A binder for this site on the bacterial bleomycin resistance protein faced a mixed chemical problem. The surface offered a strand with backbone groups available for hydrogen bonding, aliphatic and aromatic side chains to cover, and several glutamates around an arginine. Covering such a surface displaces water, so buried polar groups need new partners.

Target sequence: MPEPILVPELAITDIATSLAFYLNKLGFRILYERPEEGFAYLERAGAELMLDQLHRTRSWVTGKMEKPFGRGINLQIKVSDVAAIREKVDDSDVFLEMETQWYAGDAVKYGVKQFIVQDPDGYLLRLQQSIGIRKLST

Starting minibinder, 68 residues: GPRRFLRSMRMPFNVNGKPVDVLVDVYEDEDTGELEAEIELDASNLSDEELEGLVDEVAALVRRFARQ

Folding the sequences together gives this model.
């Protein structure tokens, strides 16, 4: 697998709480961590992201951090079985419940099944499974 | 030659259902710029093949992330 070209780094309030969420509910694993710095590098099926606890070491924040974090951003993550992930996520973490959407392309529509989960600090993750292609016909 | 400490890394693995915590201290040789890694793990429940594979994965992670 090629290495990702874009890897988000999320400023978080508590590394243990975030690790429990990402590992146990979303199925990420740790590639490596620096626990004394409150830092972890996570991976799931080629998707990668970093967690960096505020006020531990280096902090690249652009202003006062107030929850929910990540205002105006959602991270779309393609998954092979979105229903299986939904079963492990608590209803209280769901920002947008499971839906099926068809998006127009040039000659086809692309179908997805997706839901949006909110992490402990407010970051939105949009977990999306491709369910096929339909021809556009008149 | 002399070497400079870069970072410590913890890498939790699951090797055929066996959890293995790998601790790594990474150094840079000041004369050559080459990376050197000191690796600590408990290999007592690993086969030779499992250990070789694990060490290869650790080396790849070190090469990828040691300078970040």
């Amino acid at each position: 697998m090629p290495e990702p070209i874009l890897v988000p780094e999320l400023a978080i309030t508590d590394i243990a709480t975030s690790l429990a969420f990402y590992l146990n509910k979303l199925g990420f694993r740790i590639l490596y961590e620096r626990p004394e710095e409150g830092f972890a590098y996570l991976e799931r099926a080629g998707a990668e992201l970093m967690l960096d606890q505020l006020h531990r070491t280096r902090s690249w924040v652009t202003g006062k951090m107030e929850k929910p974090f990540g205002r105006g951003i959602n991270l779309q993550i393609k998954v092979s079985d979105v229903a299986a992930i939904r079963e492990k996520v608590d209803d209280s973490d769901v920002f947008l419940e499971m839906e099926t959407q068809w998006y127009a392309g040039d000659a086809v529509k692309y179908g997805v099944k997706q839901f949006i989960v909110q992490d402990p600090d407010g970051y939105l993750l949009r977990l999306q499974q491709s369910i096929g292609i339909r021809k556009l016909s008149t | 030659g002399p070497r400079r400490f870069l970072r410590s890394m913890r890498m939790p693995f699951n090797v055929n259902g066996k959890p293995v915590d790998v601790l790594v201290d990474v150094y840079e040789d000041e004369d050559t710029g080459e990376l050197e890694a000191e690796i600590e793990l408990d290999a007592s429940n690993l086969s030779d093949e499992e250990l070789e594979g694990l060490v290869d994965e650790v080396a790849a992670l070190v090469r990828r992330f040691a300078r970040q």

All structures and outcomes here were computed, and no affinity was measured.

In the starting model, the binder's first strand ran alongside target residues I30 to P35, while its helix lay against target L31, Y32 and Y41 and reached target E3 and E48. Each variant was made from, and compared with, the best design so far, called the current lead. All edits were in the binder.

K18E with A59L was predicted to destabilize the complex. Neither position, in the second strand and the helix respectively, touched the target steadily before or after, so the contacts did not explain the loss.

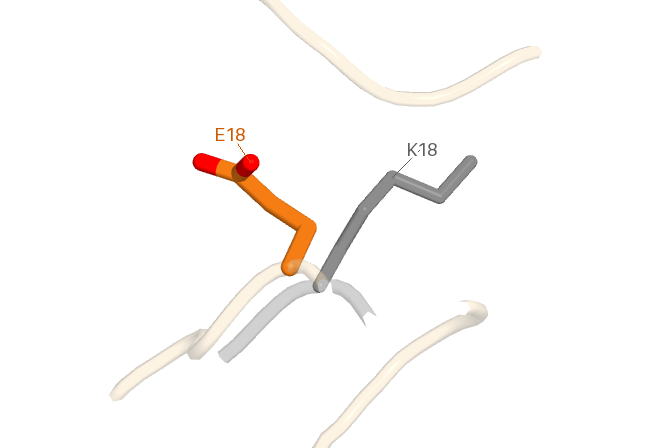
Binder edit K18E, with the old side chain gray and the new one orange; target residues, blue in other close-ups, are too distant to appear. Dashes in these pictures mark polar contacts in a single prediction; the text follows the consensus of the predictions, so the two can differ.

R7N, in the first strand, had a positive predicted effect. The arginine had stood near the like charge of target R34, whereas asparagine hydrogen-bonded to that residue. Trading repulsion for a neutral polar partner probably outweighed the loss of packing between binder M11 and target Y32. This variant became the current lead.

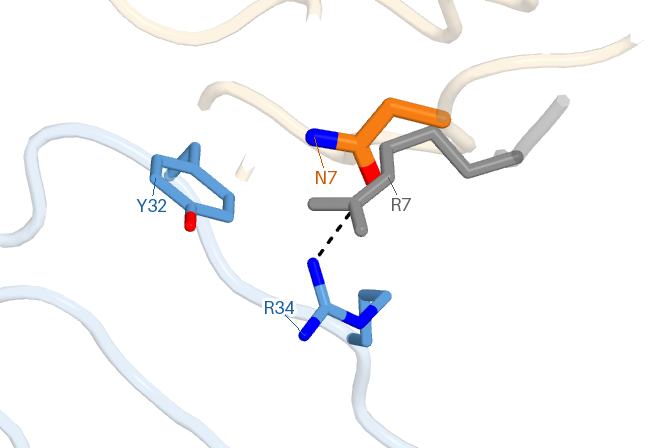
R7N beside target Y32 and R34.

The helix edit F65M was expected to reduce affinity sharply. Phenylalanine had rested against target L31, Y32 and Y41, and methionine kept only the tyrosines. A flexible chain apparently filled this patch less well than a broad, rigid ring, although both are hydrophobic.

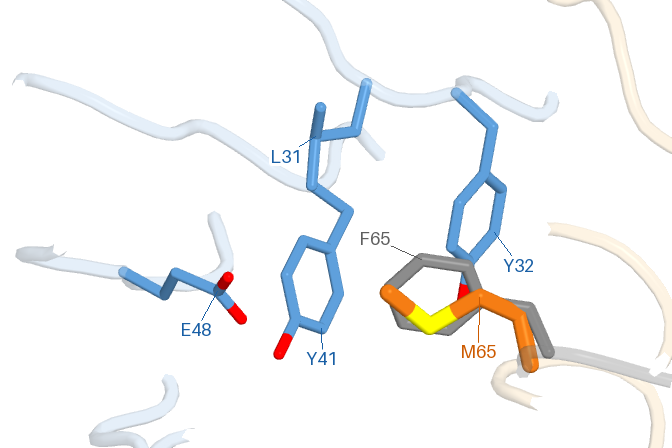
F65M with target L31, Y32, Y41 and E48.

Combining M9Q with F65M was predicted to destabilize the complex greatly. Both original side chains had touched target Y32, one from the strand and one from the helix. The variant could not be placed reliably on the target, leaving its new contacts unknown.

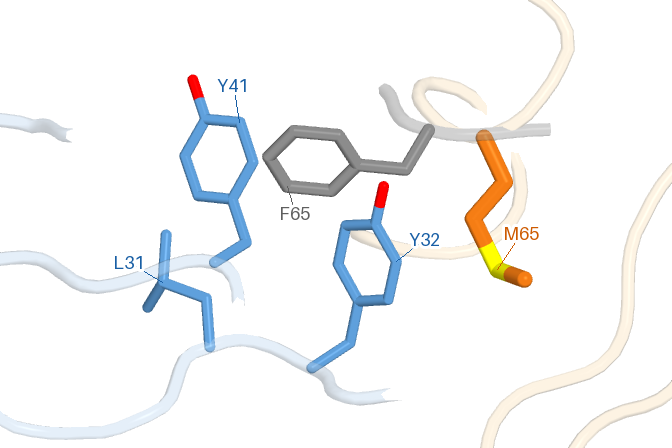
F65M laid onto the earlier design's pose, near target L31, Y32 and Y41.

For M11Y, in the first strand, the predicted effect was strongly negative. Methionine had only grazed target L31 and Y32. Tyrosine packed against target Y32, but binder N7 lost its hydrogen bond to target R34, suggesting that the bulkier ring disturbed the strand's fit.

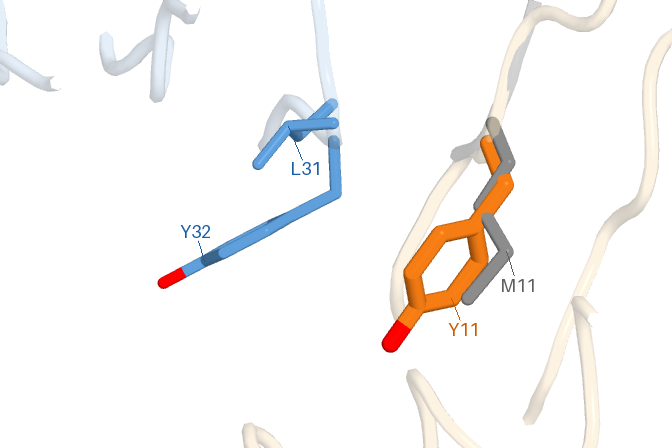
M11Y beside target L31 and Y32.

R64L, in the helix, was expected to reduce affinity substantially. Leucine still touched target E3 but could not replace arginine's salt bridges to target E3 and E48, probably leaving those carboxylates poorly compensated. Binder N7 also lost its bond to target R34, and binder R10 its packing against target P35.

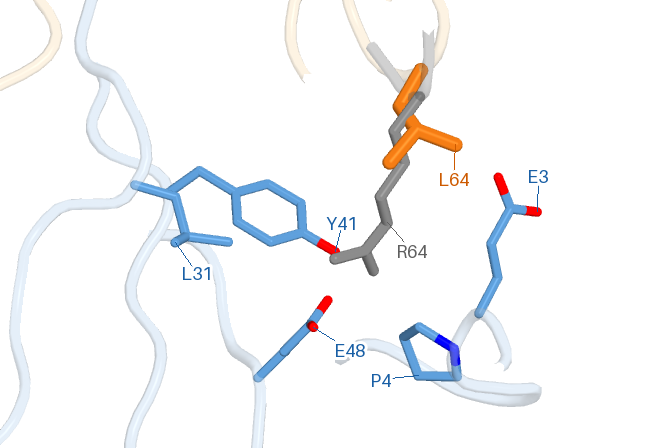
R64L among target E3, P4, L31, Y41 and E48.

Together, N7R, S44D, D56E and A59L had a strongly negative predicted effect. Of these positions only 7 met the target, and there a hydrogen bond gave way to like charge near target R34. Renewed repulsion plausibly contributed, even though binder M11 regained target Y32, but the other edits may have shared the cost.

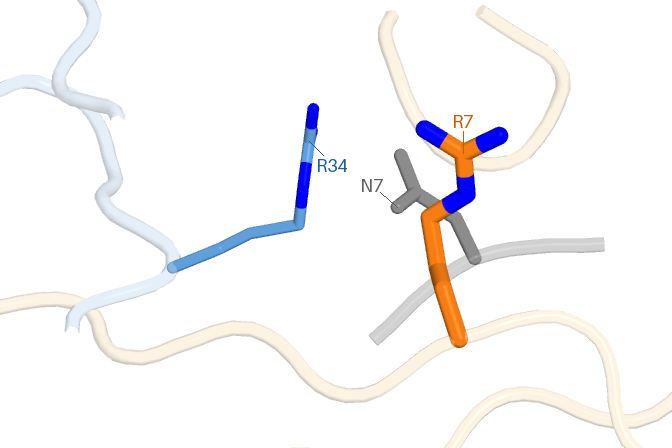
N7R next to target R34.

The variant carrying V24A, V26A, I39A and E52D was predicted to destabilize the complex. None of these residues, old or new, made steady target contact. Shortening three hydrophobic side chains in the second and third strands may have loosened the binder's own fold.

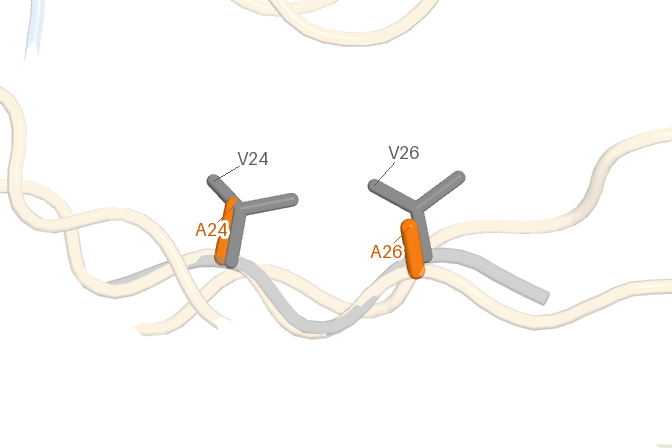
V24A and V26A, with no target residue near enough to draw.

S8Y, in the first strand, left predicted affinity essentially unchanged. Serine had scarcely reached target R34, while tyrosine packed against it and gained a hydrogen bond involving the backbone. Added contacts need not bring a net gain, and the current lead stayed as it was.

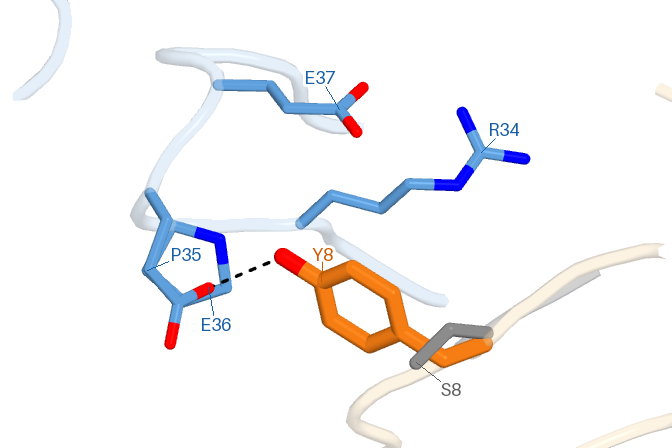
S8Y with target R34, P35, E36 and E37.

K18R, T32S, F65H and Q68R were jointly expected to reduce affinity. The first two made no steady target contact. Binder H65 kept target Y32 and Y41 but lost L31, perhaps because a smaller, more polar ring suits leucine poorly. The terminal R68 replaced glutamine's glancing contacts with packing on target Y41 and a backbone hydrogen bond to target R34. That target arginine also gained a backbone hydrogen bond with binder S8, while binder N7 went from bonding to merely packing against it.

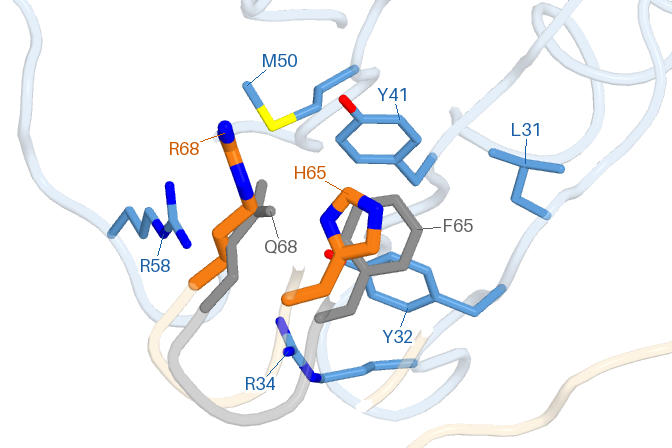
Q68R and F65H near target L31, Y32, R34 and Y41.

The predicted effect of R10Y, in the first strand, was negative. Tyrosine preserved the backbone pairing with target E33 and the packing against target E33 and P35. Only the salt bridge to that glutamate disappeared, which suggested that the positive charge itself was useful.

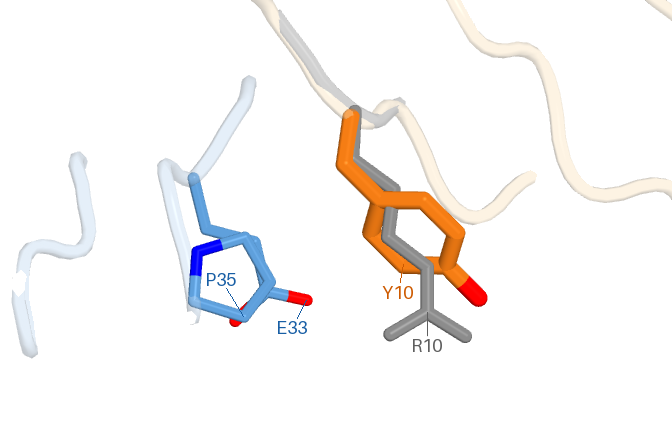
R10Y beside target E33 and P35.

M9K, R10K, D56E and Q68H together were predicted to stabilize the complex. Binder K10 retained arginine's contacts, including the salt bridge to target E33. Binder K9 still lay against target Y32, as lysine's hydrocarbon stem allows, though its charge came near target R34. Binder H68 gained a backbone hydrogen bond to target R34 while N7 lost its own bond, and position 56 made no steady contact. Binder M11 and L61 gained packing against target Y32 and L31, respectively. No single edit could be credited, and all four were carried into the current lead.

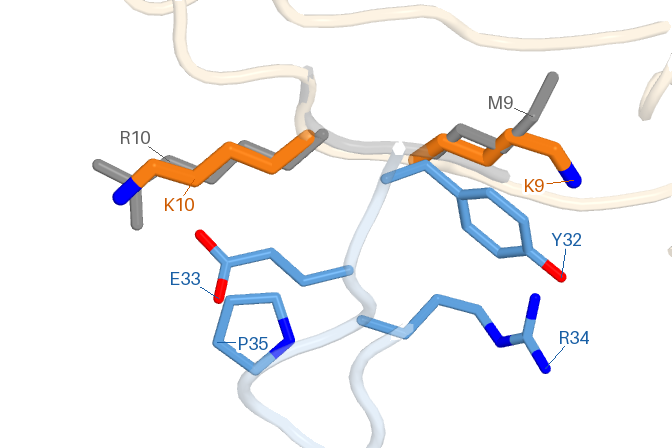
R10K and M9K along target Y32, E33, R34 and P35.

K9L with K10Y was expected to reduce affinity greatly. Leucine kept target Y32, but tyrosine lost the salt bridge to target E33 and the packing against target P35, and binder M11 lost target Y32. New links from binder E57 to target R29 and binder R64 to target Y41 evidently did not compensate. The result was consistent with a preference for a cation at position 10.

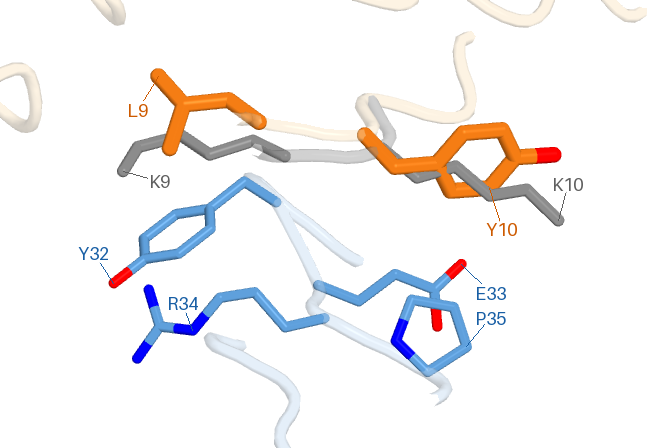
K10Y and K9L with target Y32, E33, R34 and P35.

For K9M, K10R, R64E and F65I, the predicted effect was strongly negative, and no dependable binding arrangement emerged. The strand edits restored starting residues, making the helix edits the likelier cause. Glutamate put negative charge where arginine had paired with target E3 and E48, and isoleucine removed the neighboring aromatic ring.

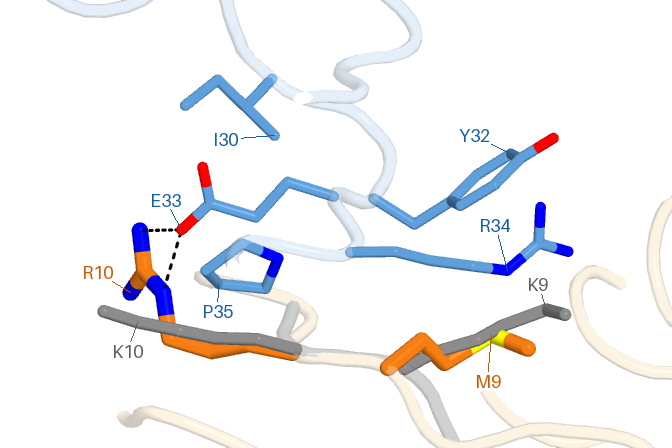
K10R and K9M near target I30, Y32, E33, R34 and P35.

R64K alone was predicted to destabilize the complex markedly. Lysine kept the packing against target E3 and the salt bridge to target E48, but lost the bridge to E3. Charge alone seemed insufficient, probably because arginine's broad guanidinium group can span two carboxylates more readily than lysine's amine.

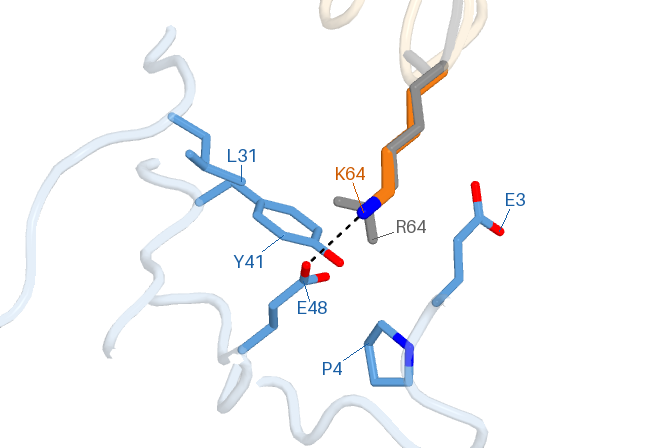
R64K with target E3, P4, L31, Y41 and E48.

Pairing the helix edits L61V and R64F was expected to reduce affinity severely. The original residues had supplied packing against target L31 and salt bridges to target E3 and E48. The modelled placement was too uncertain to assign new contacts, but valine has less reach than leucine, and phenylalanine cannot form an ion pair.

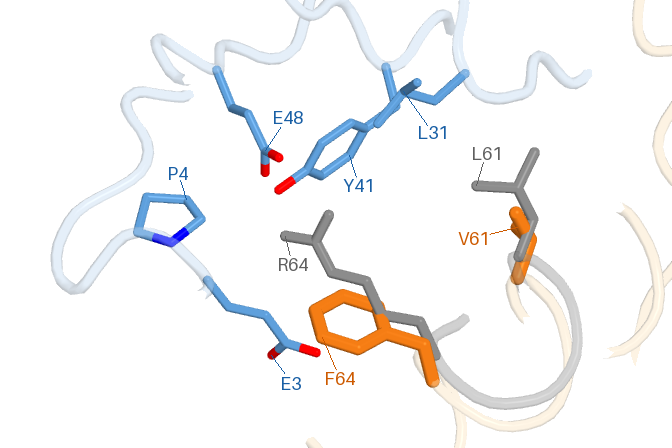
R64F and L61V laid onto the earlier design's pose, near target E3, L31, Y41 and E48.

K9F with F65M had a large negative predicted effect. Binder F9 kept target Y32 and replaced the like-charge approach to target R34 with packing. However, binder M65 held only target Y32, losing L31 and Y41, and binder H68 lost its bond to target R34. Given its earlier result alone, F65M was the more probable cause.

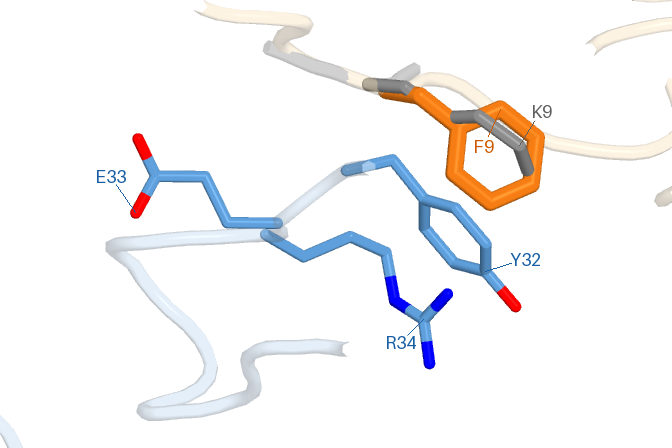
K9F beside target Y32, E33 and R34.

R64K combined with F65Y was predicted to destabilize the complex strongly. No trustworthy pose showed what became of the salt bridges and aromatic packing. Because R64K had been costly by itself, the effect of tyrosine's added hydroxyl could not be separated.

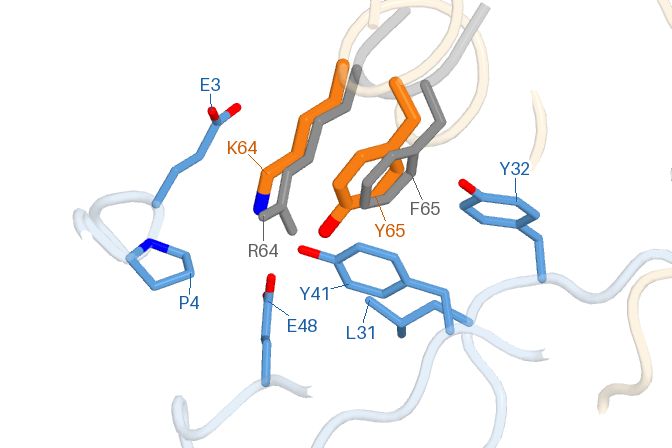
R64K and F65Y laid onto the earlier design's pose, near target E3, L31, Y32, Y41 and E48.

S8Y with L23F was expected to enhance affinity. Where serine had only brushed target R34, tyrosine again added packing and a backbone hydrogen bond, and this time it also hydrogen-bonded to target E36. Position 23, in the second strand, had no steady target contact with either side chain. Since S8Y had been neutral earlier, the gain could have reflected its altered neighbors, an indirect effect of L23F, or both. Both edits were kept.

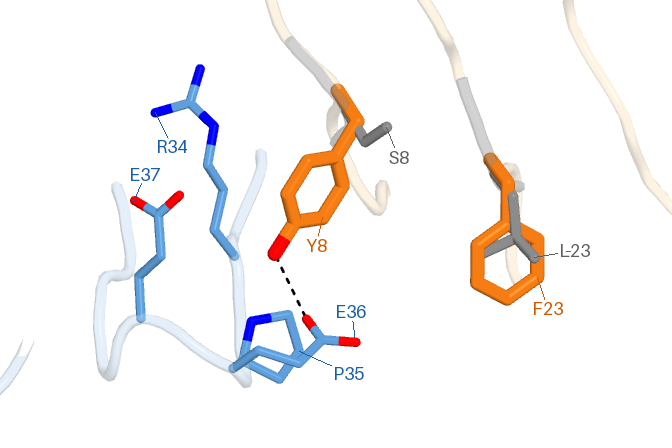
S8Y and L23F, with target R34, P35, E36 and E37.

That variant was the best overall, carrying R7N, S8Y, M9K, R10K, L23F, D56E and Q68H. Its interface was modelled with confidence, and its complex was predicted to be far more stable than the starting one.

Final sequence: GPRRFLNYKKMPFNVNGKPVDVFVDVYEDEDTGELEAEIELDASNLSDEELEGLVEEVAALVRRFARH

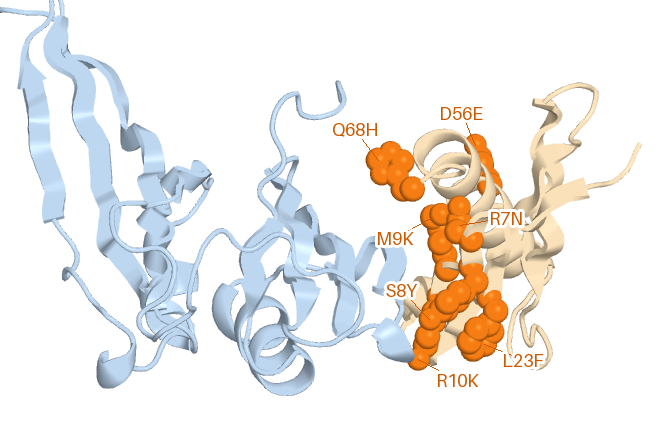
The final complex, with the target pale blue, the binder pale orange and side chains that differ from the start as orange spheres.

Overall, the predictions favored a binder helix with arginine at 64 to bridge target E3 and E48, and phenylalanine at 65 to cover target L31, Y32 and Y41, with leucine at 61 alongside. On the first strand, they favored backbone pairing with target E33 and lysine or arginine at 10 to match its charge. Long side chains at 9 and 11 covered target Y32, and proline at 12 met target I30. Around target R34, the best design had asparagine at 7, tyrosine at 8 and histidine at 68, although the latter two were favored only in combination with other edits. The predictions argued against arginine at 7, tyrosine at 10 or 11, methionine at 65 and even lysine at 64, and more tentatively against trimming the hydrophobic residues of the binder's other strands.